Redesigning a minibinder against an HTH iclR-type domain-containing protein

The target is an HTH iclR-type domain-containing protein from Actinomycetes.

Target sequence: MDDKKTPASGPPHRMGQQRQRQRILELVRQHAEAVDAAELAAQTGLHPTTVRFHLDALCSDGIVERTRLARPSVGRPRTGYLAVRERLGYRTLAEILALELGDTTDKRRRRAQAAGRRWAERIANDSTREDIAPQNTSNQPGQPAELAIRAALIARVFDRMGFGPELQPAAGSTRARHQTIHLHSCPVRELARAHPEVSCALHQGLLQGLLANWAETEGDSAASRSAMRAELEPFVQPELCLVRVTGHD

Starting binder sequence: SEEERLARQFLREYREAYRRRHGRDSDPIFVIFPLRDGDDVIIAKNDDDERFGEDFLRDFQRRHR

All structures and changes in binding described here are predicted, not measured.

The first variant carries A7I in the binder's first helix, where alanine rests against target T92 and L93. It shows reduced predicted binding, so the starting design is kept. Isoleucine additionally reaches target L88 and I96, but binder R8, F10 and L11 lose contacts. The larger, branched side chain may prop the rest of the helix away from the surface.

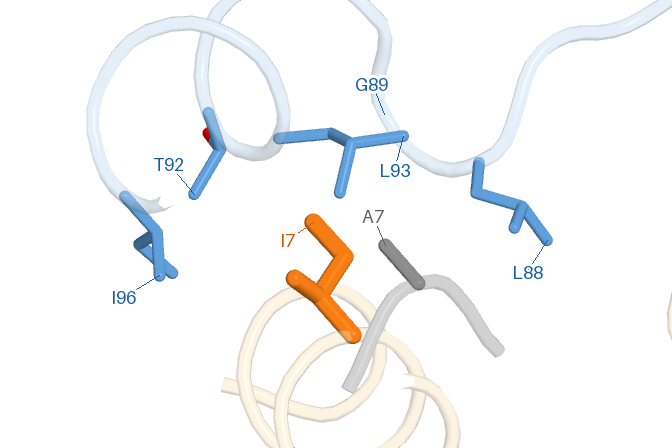
A7I beside target L88, T92, L93 and I96, with the old side chain in gray, the new one in orange and target residues in blue. Each close-up shows one of several predicted models, with close polar atoms joined by dashes; a bond that most other predictions lack is treated as absent in the text.

In F30Q/E54I, the binder's loop residue F30 starts among target L101, A112, A115, V198 and L202, while E54 in the second helix forms a salt bridge with target R122. Predicted binding suffers, and the pair is dropped. The variant cannot be placed reliably on the target. Putting a polar amide in a hydrophobic patch and removing a charge pair could each contribute.

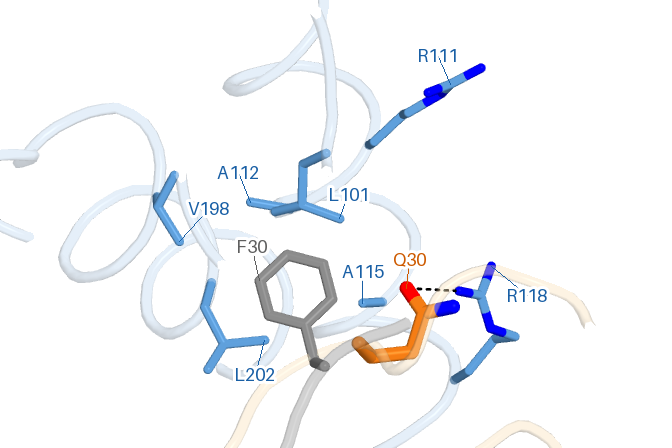
F30Q with target L101, A112, A115, V198 and L202.

N46Y/D47Q changes two binder residues near target R118: N46 grazes it, and D47 forms a salt bridge with it. Relative to the starting design, the pair is predicted to disfavor complex formation and is set aside. No dependable bound arrangement emerges. Losing the negative charge beside the arginine is a plausible cause, although the bulky tyrosine may also matter.

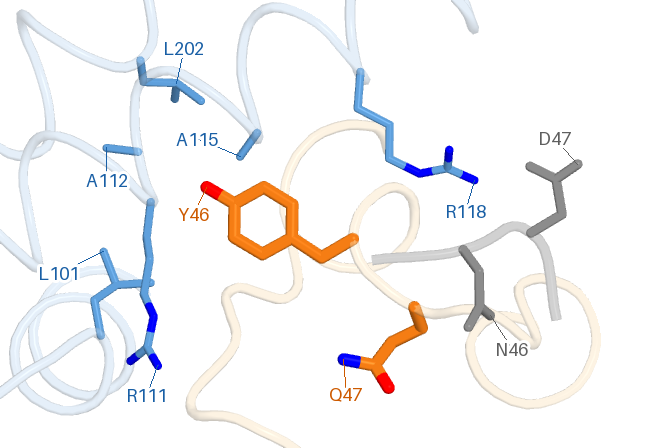
N46Y/D47Q laid onto the earlier design's pose, with target R111, A115 and R118.

F33E puts an acid in the binder's first strand, replacing a ring that lies against target Y90, R91 and V188. Predicted binding is greatly improved, and this becomes the best design so far. E33 only brushes target Y90, R91 and W119, while binder E3, A7 and F30 gain contacts with target T92, I96 and R111, respectively. Binder D40 loses its hold on target Y90. A negative charge may suit the neighborhood of target R91, but the contacts do not explain so large a gain.

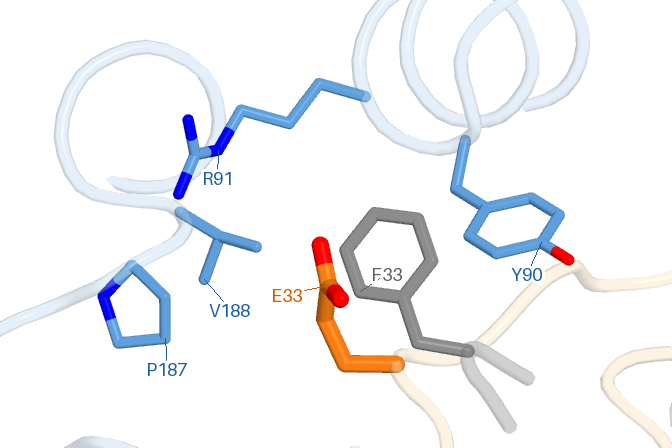
F33E with target Y90, R91, P187 and V188.

L35F enlarges a binder loop residue that touches target I123, R160 and M161. Compared with the F33E design, its computed binding is worse, so leucine stays. The ring still meets target R160 and M161 but loses I123, and binder F30 parts from target R111. A flat ring may fit this site less well than a branched aliphatic side chain.

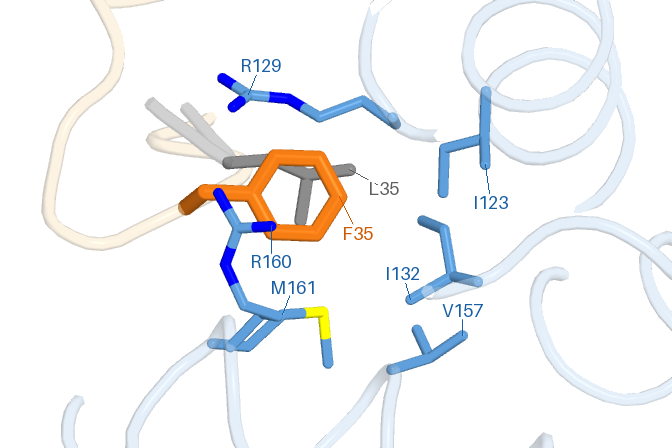
L35F with target I123, R160 and M161.

A7R/N46I replaces the binder alanine now against target L93 and I96, along with the asparagine that skims target R118. The variant shows greatly reduced predicted binding and is discarded. Its position on the target is uncertain. Arginine is long and charged, so crowding at position 7 would agree with A7I, though the effect of N46I cannot be separated.

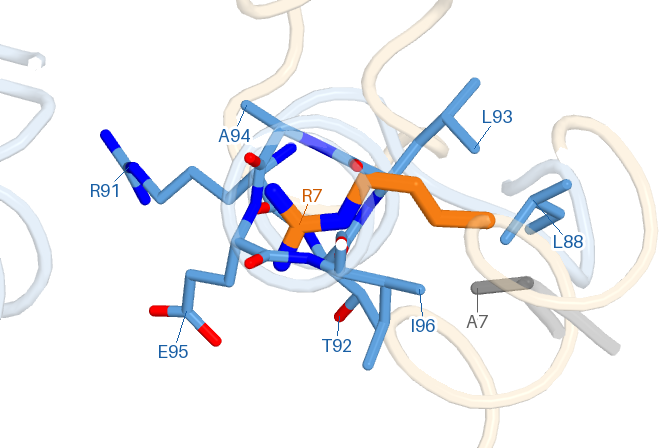
A7R laid onto the earlier design's pose, with target T92, L93 and I96.

In R15Y/V31F, binder R15 begins in a salt bridge with target E100, and V31 in the first strand lies against target Y90, L93 and L97. Predicted binding improves, and both mutations join F33E. Y15 rests against target E100, while the binder shifts and F31 meets target A98, V198 and L202, part of the patch first occupied by binder F30. Binder D27 gains a salt bridge to target K107 and a backbone hydrogen bond to R111. This new seating may account for the gain, but neither mutation can be credited alone.

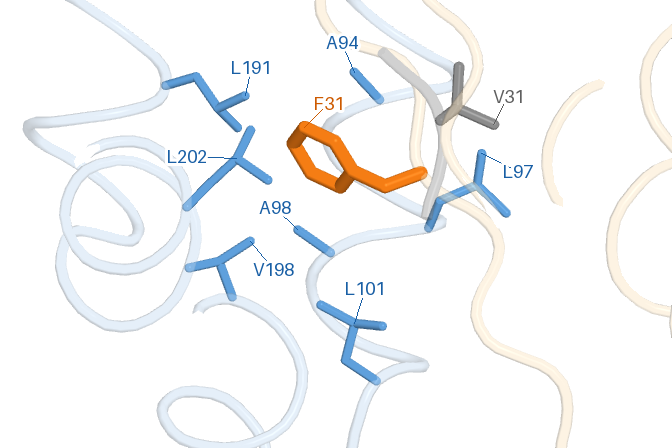
V31F with target L97, A98, V198 and L202.

Q61V alters a glutamine in the binder's second helix that touches target E86 and hydrogen bonds to the backbone of L88. Relative to the best design so far, it is predicted to leave complex formation about the same, and is not adopted. Valine keeps the contact with target E86 without the hydrogen bond, suggesting that this bond contributes little.

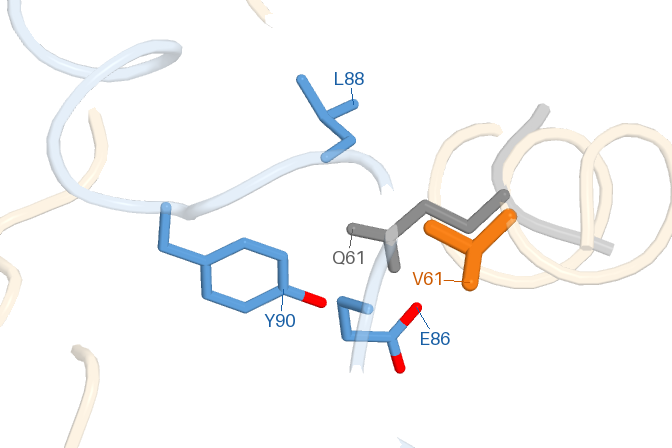
Q61V with target E86, L88 and Y90.

E3Q/F31I changes two separate sites. Binder E3 touches target L88 and T92, hydrogen bonding to T92 and the G89 backbone, while binder F31 contacts target A98, V198 and L202. Modelled binding is improved, and both mutations are carried forward. Q3 hydrogen bonds to the backbones of target R87 and G89, and I31 settles against target L101, A112 and L202. An amide can donate hydrogen bonds as well as accept them, and isoleucine may fit the hydrophobic patch more closely. Either could supply the gain.

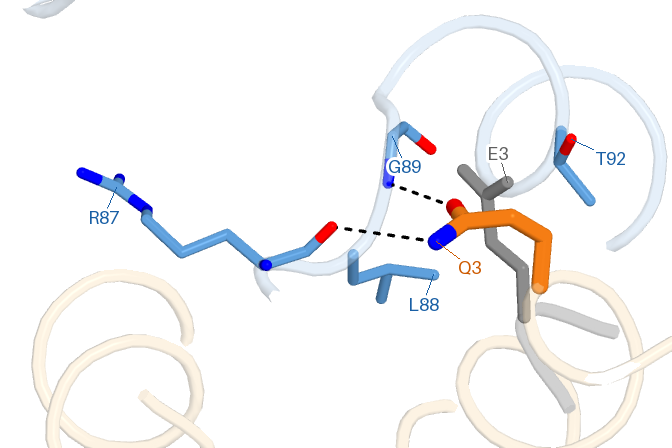
E3Q with target R87, L88, G89 and T92.

Q61M returns to the binder glutamine, which now touches target L88 and hydrogen bonds to its backbone. Against the best design so far, its predicted binding is roughly equivalent, so Q61 stays. Methionine spreads across target E86, L88 and Y90, while contacts in the binder's first helix are both gained and lost. Together with Q61V, this suggests a tolerant position.

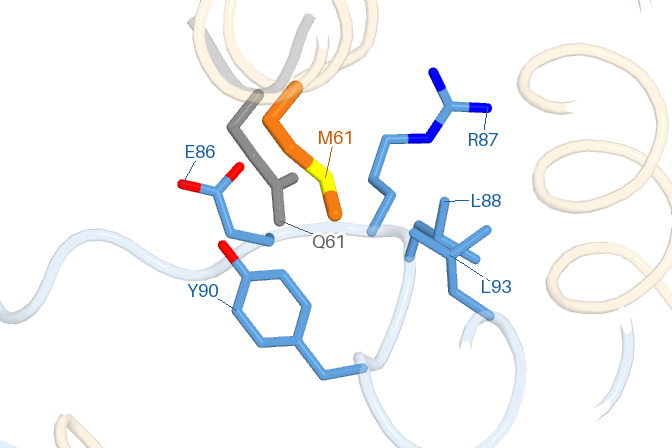
Q61M with target E86, L88 and Y90.

I31L moves the branch point of the binder side chain lying against target L101, A112 and L202. The variant shows essentially unchanged predicted binding, and isoleucine is retained. Leucine touches target L101 and V198, so the patch appears to accept either aliphatic shape.

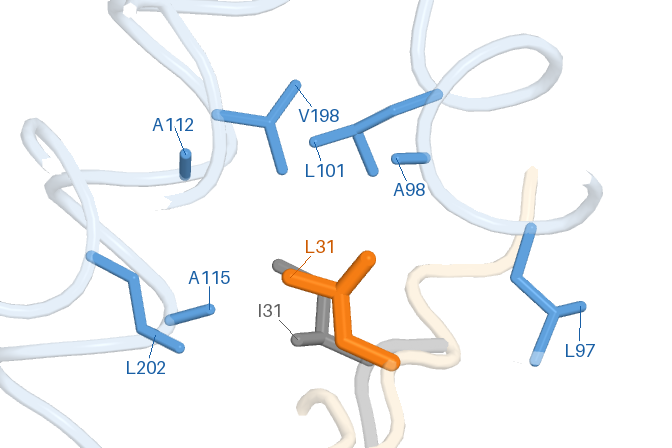
I31L with target L101, A112, V198 and L202.

D40A removes the charge from a binder loop residue beside target Y90. Computed binding is largely unaffected, and D40 is kept. Alanine touches the same tyrosine, which suggests that the carboxylate is dispensable in this arrangement.

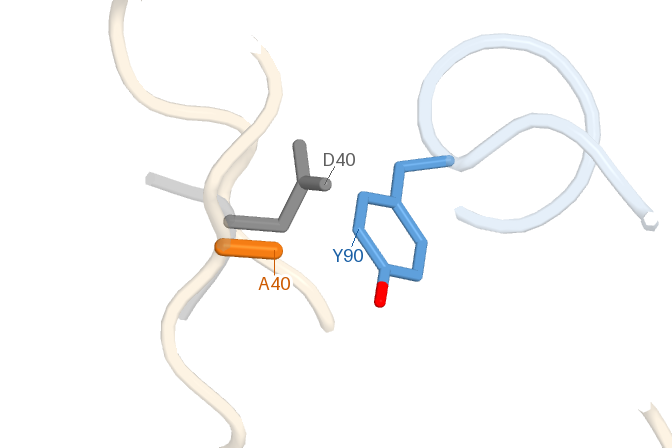
D40A with target Y90.

Q3E/E33P changes binder Q3, which hydrogen bonds to the target backbone at R87 and G89, and binder E33, which now lies against target W119, V188 and L202 and hydrogen bonds to H203. Relative to the best design so far, the pair is predicted to strongly disfavor complex formation and is dropped. No trustworthy complex results. Earlier designs accommodated E3, so suspicion falls more on proline, which removes the acid and lacks the backbone NH used in strand pairing.

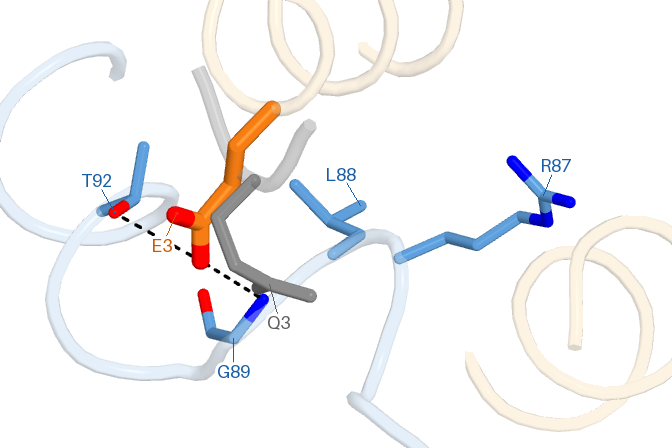
Q3E with target R87, L88, G89 and T92.

G38D/I43V alters a binder loop glycine with no lasting target contact and a second-strand isoleucine that meets target A115, W119 and L202. Predicted binding is severely impaired, and neither mutation is kept. The binder's placement is unresolved. Valine may leave a gap in the hydrophobic contact, or the loop may need a backbone conformation that glycine adopts more easily than aspartate.

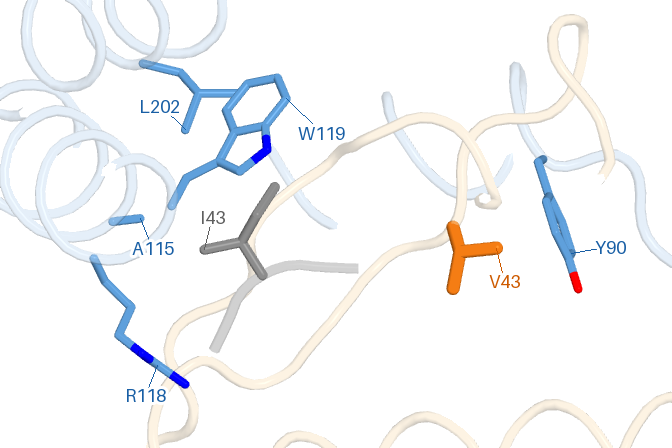
I43V laid onto the earlier design's pose, with target A115, W119 and L202.

F30I/F60V removes two binder rings, F30 against target L97 and F60 against target L88. Compared with the best design so far, its computed binding is far worse, and both rings stay. There is no reliable geometry to inspect. Smaller, beta-branched side chains might weaken packing at the interface or within the binder itself.

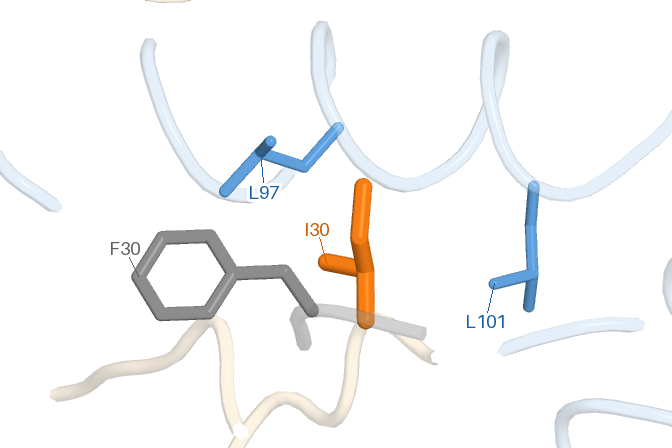
F30I laid onto the earlier design's pose, with target L97 and L101.

In A7G/L57K, binder A7 starts against target T92, L93 and I96, and binder L57 against target Y90. The variant shows sharply reduced predicted binding and is discarded. It finds no well-defined position on the target. Glycine could loosen the first helix and remove a snug methyl contact, while lysine brings charge to a site that may need a nonpolar residue.

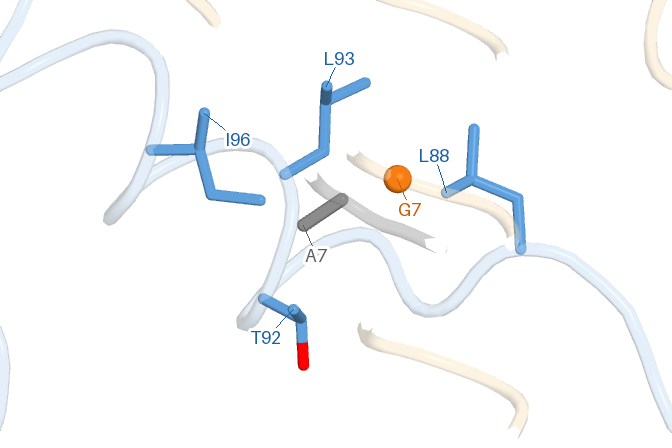
A7G with target L88, T92, L93 and I96.

D37Y/L57E changes a binder loop aspartate that makes no consistent target contact, together with the same leucine beside target Y90. Predicted binding suffers greatly, and the pair is not retained. The bound arrangement is again uncertain. Both charges have now fared poorly at position 57, consistent with a hydrophobic preference, although each came with another mutation.

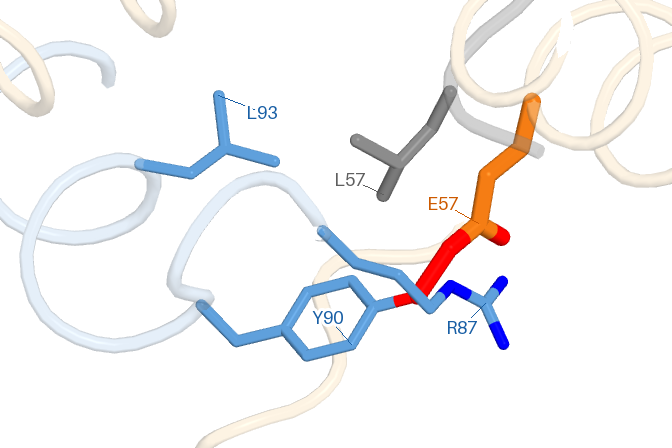
L57E with target R87, Y90 and L93.

Y15H/K45R replaces the binder tyrosine resting on target E100 and a binder lysine near the similarly charged target R111. Relative to the best design so far, it is predicted to strongly disfavor complex formation and is dropped. H15 makes no persistent contact, R45 only grazes target R118, and binder D27 loses its salt bridge to target K107 and backbone hydrogen bond to R111. These losses may explain the decline, though they cannot be assigned to either mutation.

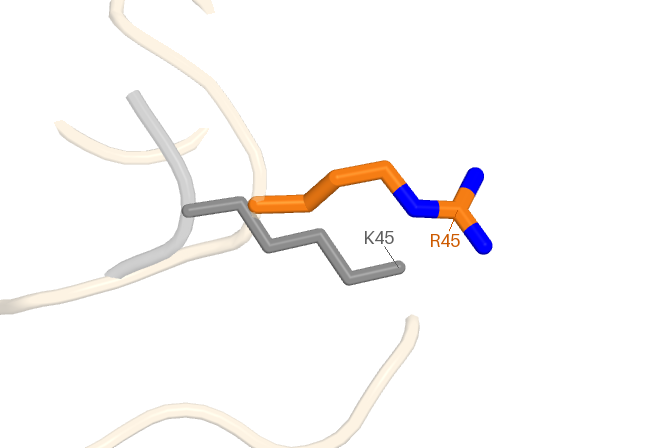
K45R, with no target residue close enough to be drawn.

The best design overall carries E3Q/R15Y/V31I/F33E. It is predicted to bind far better than the starting design, and its interface is modelled with confidence.

Final binder sequence: SEQERLARQFLREYYEAYRRRHGRDSDPIFIIEPLRDGDDVIIAKNDDDERFGEDFLRDFQRRHR

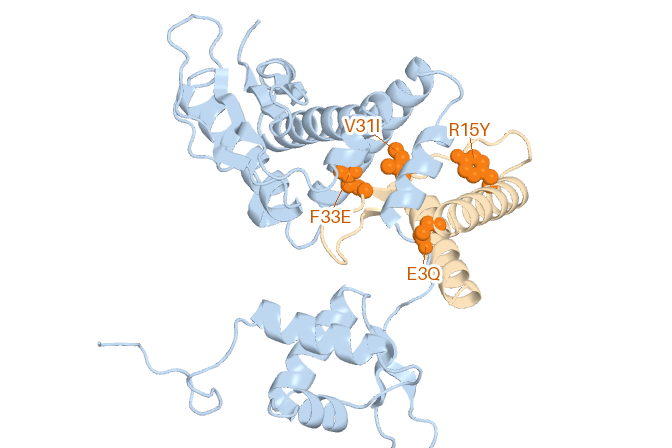
The final complex, with the target in pale blue, the binder in pale orange and side chains that differ from the start as orange spheres.

The predictions favor a binder whose strands cover the target's hydrophobic surface. Isoleucine or leucine suits binder position 31, beside target L101, while binder I32 covers target Y90, L93, A94 and L97, and binder I43 meets target A115, W119 and L202. Glutamate is strongly preferred to phenylalanine at binder position 33, the only gain traced to a single mutation, and ultimately hydrogen bonds to target H203. Leucine is preferred to phenylalanine at position 35.

In the binder's first helix, the predictions favor a small alanine at position 7 and, on the evidence of paired mutations, glutamine at 3 and tyrosine at 15. The favored design also keeps nonpolar F30, L57 and F60, and sets acids against the target's basic residues: binder D27 meets target K107 and R111, while binder D47 and E50 engage the patch formed by target R118 and R122. Binder positions 40 and 61 tolerate the substitutions tried. Added bulk at position 7 is best avoided. So, less certainly because they were tested in pairs, are glycine at 7, proline at 33, charge at 57, loss of the acid at 47, and smaller side chains at 15, 30, 43 and 60.